# Side-chain preferences at a nanobody interface with CS7.4

Target, CS7.4 from Roseomonas: MERLTGRVIWYQPAKSYGFIQADDGGPDVMVHVTALRAAGLEGLEKGQRLSFAVEDRGGRRGAVAIRVAEGGAER

Starting nanobody (VHH): EVQLVESGGGLVQPGGSLRLSCAASGRAAHADVMAWYRQAPGKGRELVAGIVGDDFTIYADSVKGRFTISRDNAKNTLYLQMNSLRPEDTAVYYCVAFEPESDDDDPDFYGVTSYWGQGTLVTVSS

Computed backbone of the complex, before any changes:
């Protein structure tokens, strides 16, 4: 599974999702609280660094396998 | 049928203003997230401004304080007021609608379907 890194553009707790800007210059990727909870996270902050995979199911793209990337590159 | 149609682009001098409009129809008219993205020559598409629901707005740091996003639900229209324009704002501007949905077979998976307009060119030059 190809993994990406990126930064949180925004996360809205009331909506339970947000978007990540991928470091590779590709499309922004949606992240939902269900994927965060699977990683033991409650929410996200703007600018927070993450590593993740992207799944596309029926034309719906979303981030999965979330990990926090702390200060170093996680690839 | 889903359509997003941008208008209002053009050539403007530095320091000038433009107002972009995006007429939405079909599912895009009621999308939970609407946004403006832009693509400068040789670069990828980047978020300029977004509106989530009716009142949560997001701006790229480079446009904060100069651009204002708004949405008129009665007219199904998204706007971008662009003030104090700079040459680096030159780009094709795209109206975008995002629809988050869970997967039928795995309701813990959420992804987004995105709908994009054809773009409107903004050129900021002396």
């Amino acid at each position: 599974m190809e993994r990406l890194t990126g930064r949180v553009i925004w996360y809205q707790p009331a909506k339970s999702y947000g978007f990540i800007q991928a470091d590779d210059g590709g499309p922004d990727v949606m992240v939902h609280v269900t994927a965060l909870r699977a990683a033991g996270l409650e929410g996200l902050e703007k600018g927070q660094r993450l590593s993740f995979a992207v799944e596309d199911r029926g034309g719906r793209r979303g981030a999965v396998a979330i990990r926090v990337a702390e200060g170093g590159a996680e690839r | 049928e889903v359509q997003l149609v941008e208008s209002g682009g053009g050539l403007v001098q530095p320091g000038g203003s433009l107002r972009l409009s995006c007429a939405a129809s079909g599912r895009a008219a009621h999308a939970d997230v609407m946004a403006w993205y832009r693509q400068a020559p040789g670069k990828g598409r980047e978020l300029v401004a977004g509106i989530v629901g009716d009142d949560f707005t997001i701006y790229a740091d480079s446009v904060k304080g100069r651009f204002t996003i708004s949405r008129d639900n009665a007219k199904n229209t998204l706007y971008l007021q662009m003030n104090s324009l700079r040459p680096e704002d030159t780009a094709v501007y795209y109206c975008v609608a995002f629809e988050p949905e869970s997967d039928d077979d795995d309701p813990d998976f959420y992804g987004v379907t995105s709908y994009w307009g054809q773009g409107t060119l903004v050129t900021v030059s002396s």

The site lay mostly on the target's strands, where W10, Y17, F19 and M30 offered a hydrophobic surface alongside the charged K15, E55, R57 and R60. The binder's CDR1 and CDR2 met the region around target W10 and K15, while CDR3 covered target F19, M30 and the arginines. Residues are numbered sequentially along each chain, not by an antibody scheme.

All structures and effects on binding were computed, so they are plausible estimates rather than measurements. Each variant was built on the best design so far, the incumbent, and compared with it.

## Target W10 and the charged residues

I58→F was predicted to diminish binding. In CDR2, I58 had rested against target W10, and the phenylalanine kept that contact while also reaching target I9. However, the salt bridge between binder D61 and target K46 disappeared, suggesting that the larger ring was accommodated at a neighbour's expense.

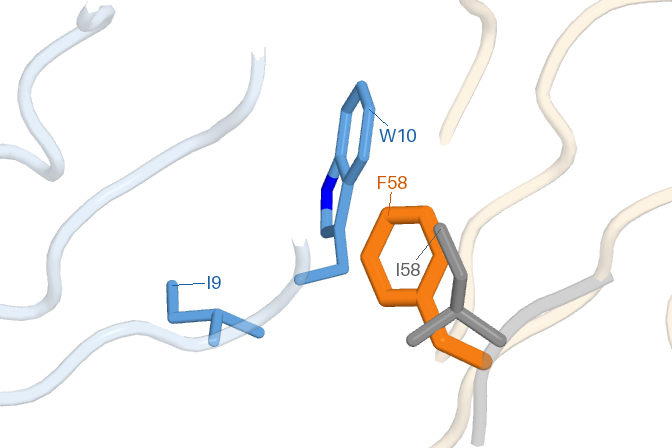
I58→F beside target I9 and W10, with the old side chain in gray, the new one in orange and target residues in blue. Only one of the repeated predictions is pictured each time, with dashes for its possible hydrogen bonds; the text follows the consensus of the predictions, so the two can differ.

With D103→Q + T113→L, both in CDR3, predicted affinity decreased. Binder D103 had formed salt bridges with target R57 and R60, whereas glutamine lay against R57 and hydrogen-bonded to its backbone. Binder L113 made closer contact with target G59 and R60. The added packing may not have repaid the lost charge pairing, although neither mutation was tested alone.

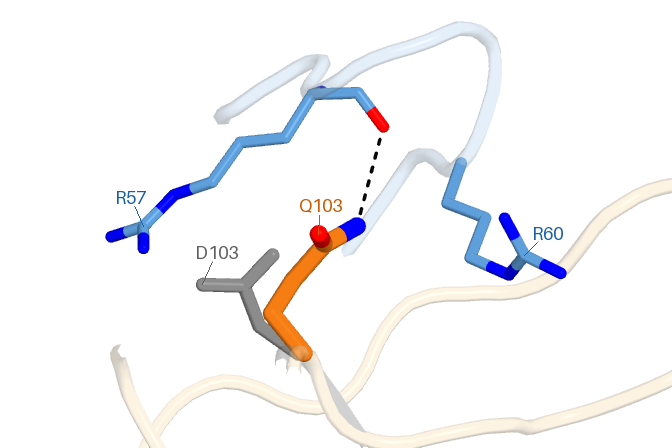
D103→Q with target R57 and R60.

D32→I + D103→Y was predicted to bind far more weakly, and the variant could not be placed reliably on the target. In CDR1, D32 had made a salt bridge with target K15 and a hydrogen bond with target Y17. Removing it together with binder D103 plausibly weakened the attraction to separate basic patches at once.

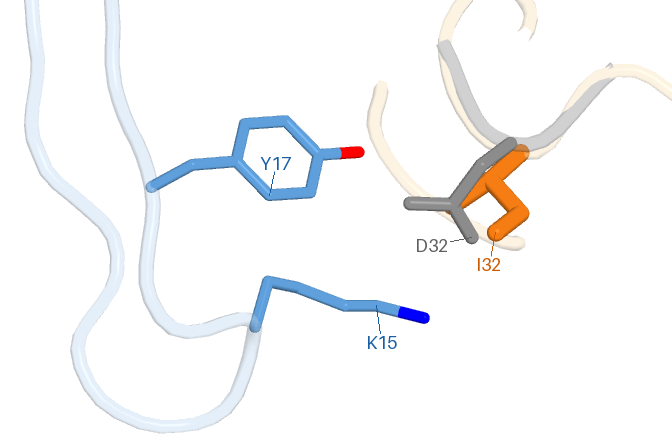
D32→I laid onto the incumbent's pose, near target K15 and Y17.

## Around target R61, Q12 and K15

G111→Y made the modelled interaction weaker. This CDR3 glycine had only grazed target M30, R60, R61 and G62. Tyrosine packed against target R60, but the backbone hydrogen bond between binder V112 and target R61 was lost, probably because the bulky side chain kept the main chains apart.

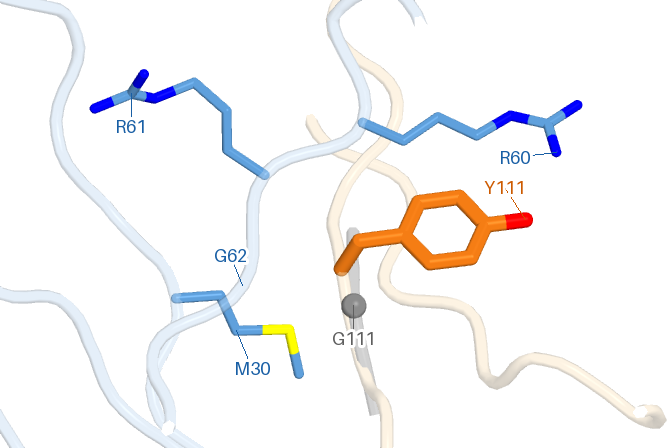
G111→Y with target M30, R60, R61 and G62.

F56→Q, in CDR2, lowered predicted affinity. Packing against target Q12 gave way to a hydrogen bond with the same residue. Such a bond must compete with water, and was perhaps worth less than the surface covered by the ring.

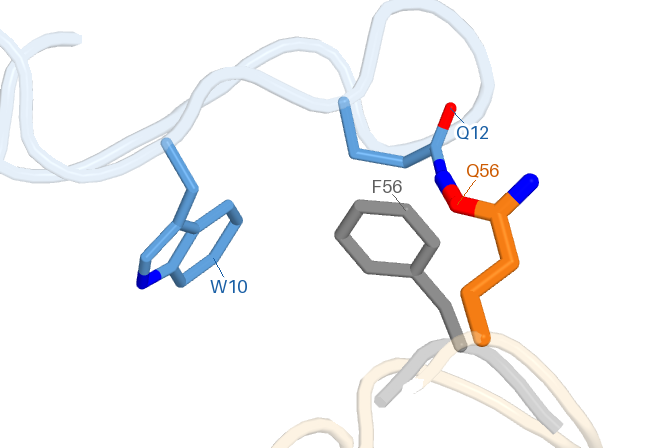
F56→Q with target W10 and Q12.

G53→D + V112→A was predicted to boost binding, and the variant became the incumbent. Where glycine had scarcely reached target K15, binder D53 packed against it and formed a salt bridge, and its CDR2 neighbour D55 also paired with the lysine. Meanwhile binder D32 lost its bonds to target K15 and Y17, and binder V33 its packing against target W10.

In CDR3, A112 gave up target F19 but kept target M30 and the backbone bond to R61, while binder P100 gained contact with M30. The new acidic pair around the lysine is an attractive explanation, but the mutations' contributions were not separated.

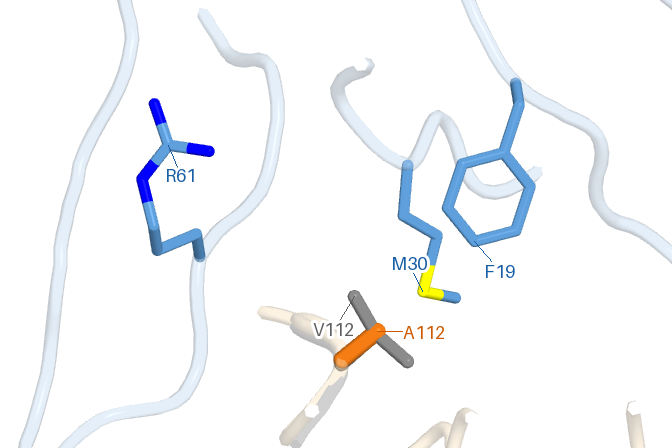
V112→A with target F19, M30 and R61.

After D53→I, predicted affinity fell sharply. Isoleucine hardly contacted target K15, binder D55 lost its salt bridge too, and the nanobody shifted on the target. The aspartate therefore seemed to help hold CDR2 against the lysine, a role that a hydrophobic side chain could not fill.

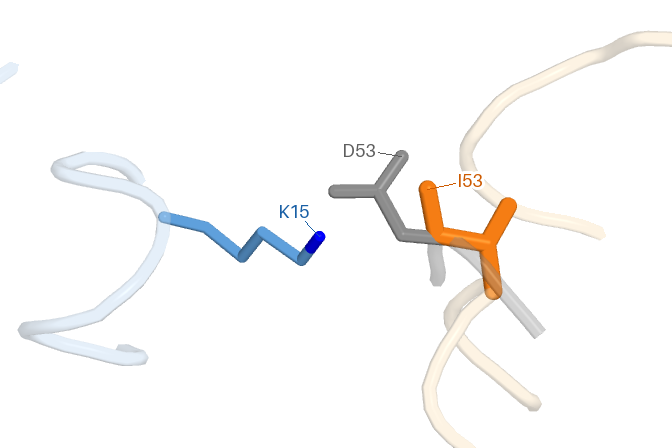
D53→I with target K15.

D55→W was predicted to diminish binding greatly. It replaced the other CDR2 partner of target K15 with a large neutral ring, and no dependable pose emerged. Lost charge, added bulk or both could have been responsible.

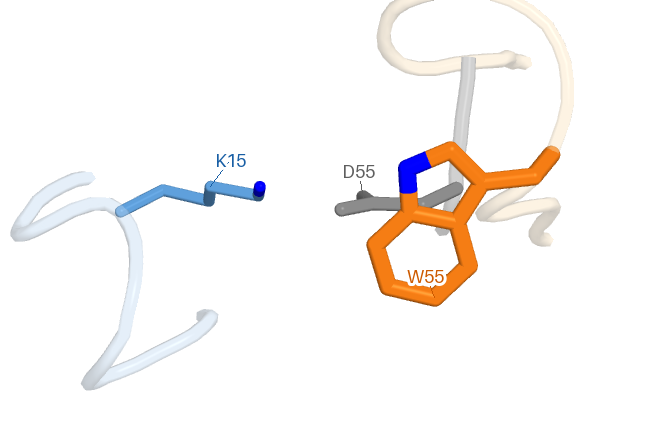
D55→W laid onto the incumbent's pose, near target K15.

## The E55 and K15 sides of the site

D104→P + F109→W, both in CDR3, strengthened the modelled interaction, and the pair was carried forward. Binder F109 had lain against target E55, R57, G62 and V64. Tryptophan packed against target E55, R57 and R60 and hydrogen-bonded to E55, which a phenylalanine ring cannot do.

Binder D104 had made no steady contact, and P104 only brushed target R60, while binder D103 lost its salbridge with that arginine. Proline may have stiffened the loop, so the gain could not be assigned to tryptophan alone.

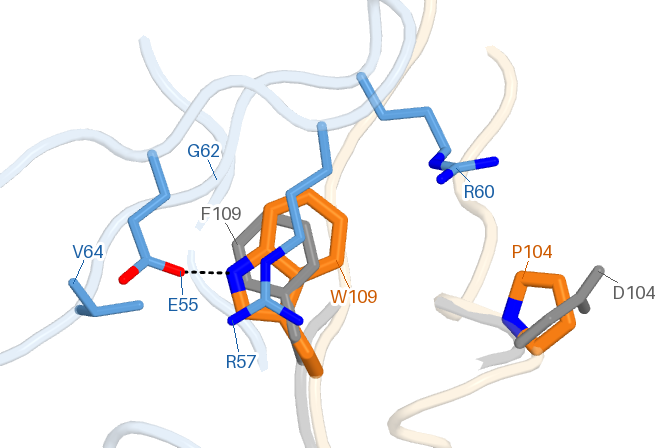
D104→P + F109→W with target E55, R57, R60, G62 and V64.

The V52→I variant was predicted to bind more weakly. Both side chains at this CDR2 position packed against target W10 and K15, so the contacts did not explain the result.

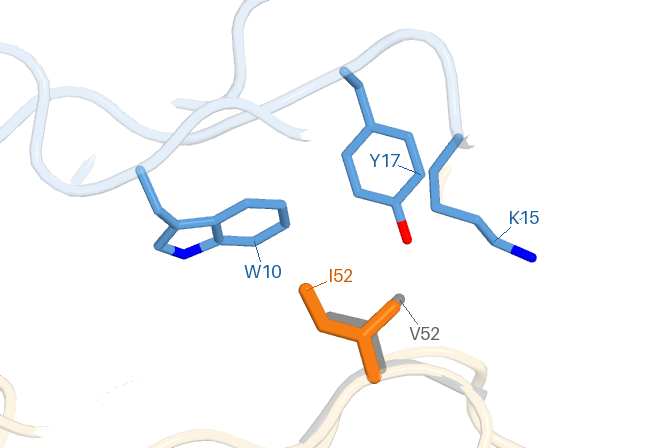
V52→I with target W10, K15 and Y17.

G111→F caused a large decrease in predicted affinity. The ring met target R60, and binder Y110 and A112 gained packing against target T34 and F19, respectively. Yet binder P100 left target M30, and the backbone bond from binder residue 112 to target R61 broke again. Both aromatics tried at position 111 thus cost the same bond, suggesting a need for glycine's small size or backbone freedom.

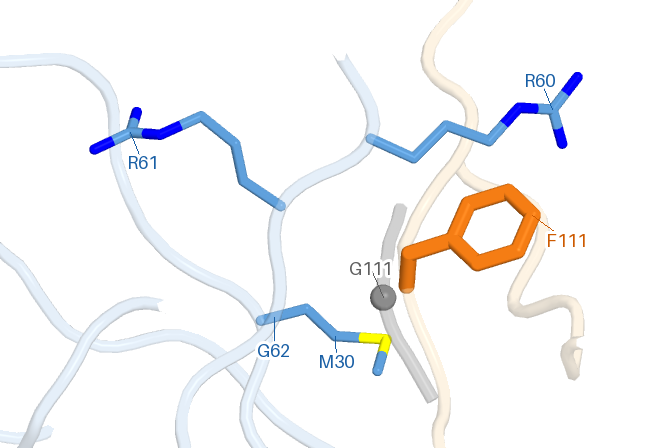
G111→F with target M30, R60, R61 and G62.

With D32→Y + D53→A, the modelled interaction became much weaker, and the binder's placement was uncertain. Binder D32 by then only skimmed target Y17, whereas D53 held a salt bridge to target K15. Losing that bridge would fit the D53→I result, though a clash from the tyrosine could not be excluded.

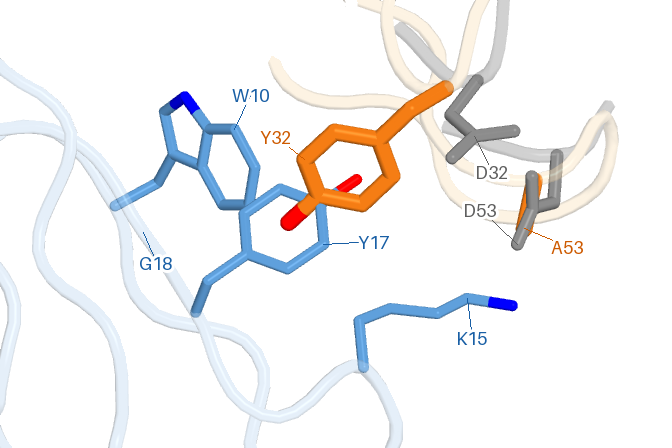
D32→Y + D53→A laid onto the incumbent's pose, near target W10, K15, Y17 and G18.

P104→W + W109→Q was predicted to weaken binding severely and gave no trustworthy pose. The variant removed both a potential restraint on CDR3 and the ring that lay against target E55, R57 and R60.

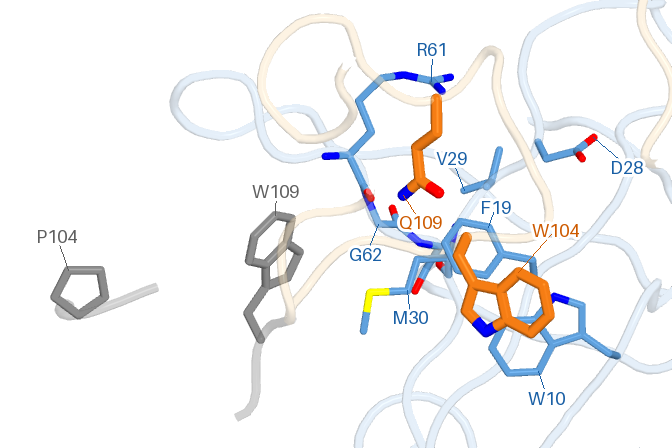
P104→W + W109→Q laid onto the incumbent's pose, with target residues including W10, F19, M30 and R61.

W109→Q alone also reduced predicted affinity steeply, again leaving the pose unresolved. Replacing this tryptophan was therefore sufficient for a large loss. Glutamine can donate a hydrogen bond too, so the broad ring surface against target E55 and the arginines was probably what it failed to supply.

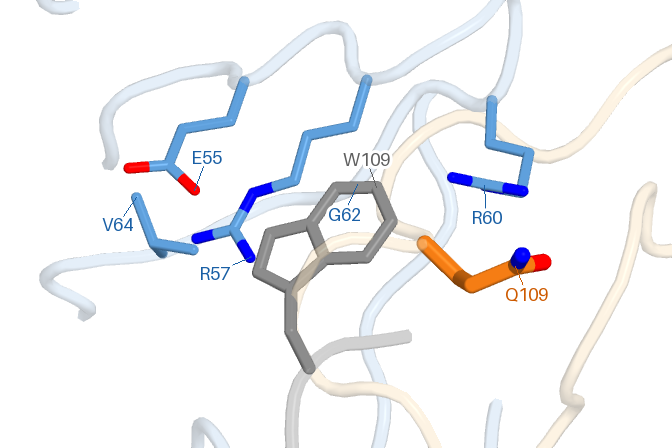
W109→Q laid onto the incumbent's pose, near target E55, R57, R60, G62 and V64.

## The surface at target F19 and M30

W109→F + A112→P was predicted to bind much more weakly, with no reliable arrangement of the complex. Phenylalanine could not keep the side-chain hydrogen bond to target E55, but earlier incumbents had tolerated it. That cast suspicion on proline, which lacks an amide hydrogen and could disrupt the backbone pairing with target R61, although its effect was not isolated.

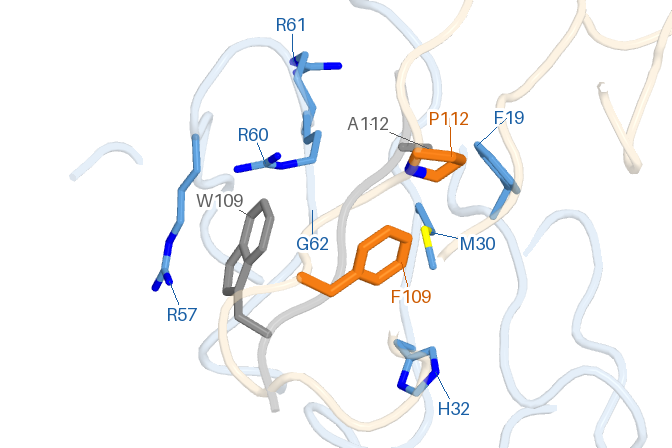
W109→F + A112→P laid onto the incumbent's pose, with target residues including F19, M30, R57 and R61.

P100→I increased predicted affinity and was retained in the incumbent. Proline at this CDR3 position had contacted target Y17 and M30, and isoleucine kept both while adding target F19. Its branched hydrocarbon side chain appeared to cover this hydrophobic patch more fully without displacing other contacts.

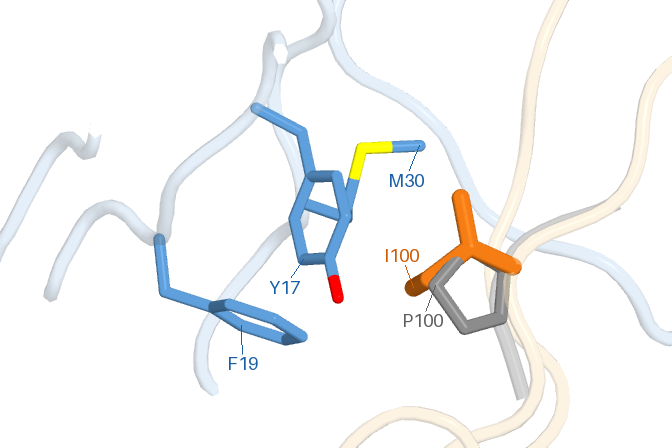
P100→I with target Y17, F19 and M30.

A112→Y weakened the modelled interaction. Tyrosine preserved the backbone bond to target R61, extended the packing from target M30 to F19, V29 and R61, and hydrogen-bonded to the backbone of target D28. However, binder I100 lost its contact with F19. The two binder side chains may have competed for one surface, offsetting the new contacts.

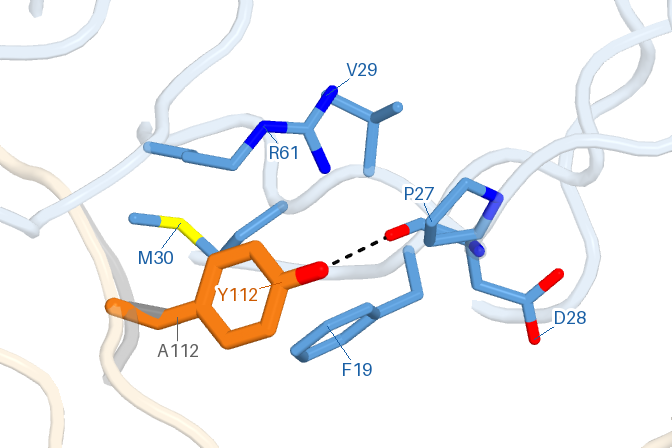
A112→Y with target F19, P27, D28, V29, M30 and R61.

## The whole interface

The best design carried G53→D + P100→I + D104→P + F109→W + V112→A. It was predicted to bind far more tightly than the starting nanobody, and its interface was modelled with confidence.

Final sequence: EVQLVESGGGLVQPGGSLRLSCAASGRAAHADVMAWYRQAPGKGRELVAGIVDDDFTIYADSVKGRFTISRDNAKNTLYLQMNSLRPEDTAVYYCVAFEIESDPDDPDWYGATSYWGQGTLVTVSS

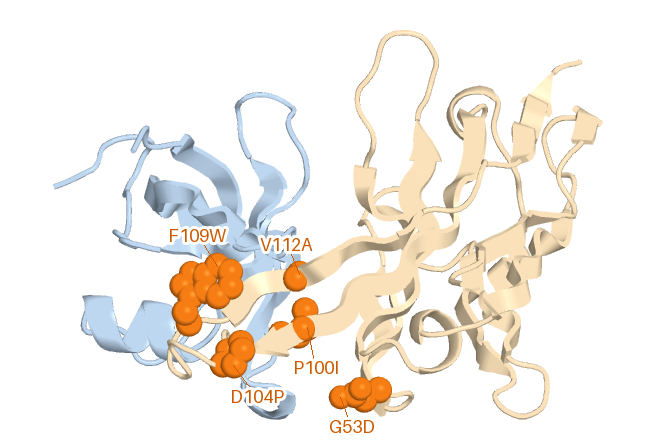
The final complex, with the target in pale blue, the binder in pale orange and side chains that differ from the start as orange spheres.

The predictions favored acidic side chains opposite the target's basic ones: binder D53 and D55 at target K15, and probably binder D103 at target R57. Further salt bridges joined binder D106, E101 and D61 to target R57, R60 and K46, respectively, though these positions were never varied. For packing, the preferred binder residues were V52, F56 and I58 around target W10, an aliphatic I100 across target Y17, F19 and M30, and a large aromatic at 109 against target E55 and the arginines. The best combination paired tryptophan there with binder P104.

Binder G111 and a small residue at 112 suited the backbone pairing with target R61. The predictions argued against neutralizing the acids facing target K15, exchanging the rings at binder positions 56 and 109 for glutamine, or adding bulk at 52, 58, 111 or 112. At most of those last positions, a larger side chain gained contacts of its own while a neighbour lost one.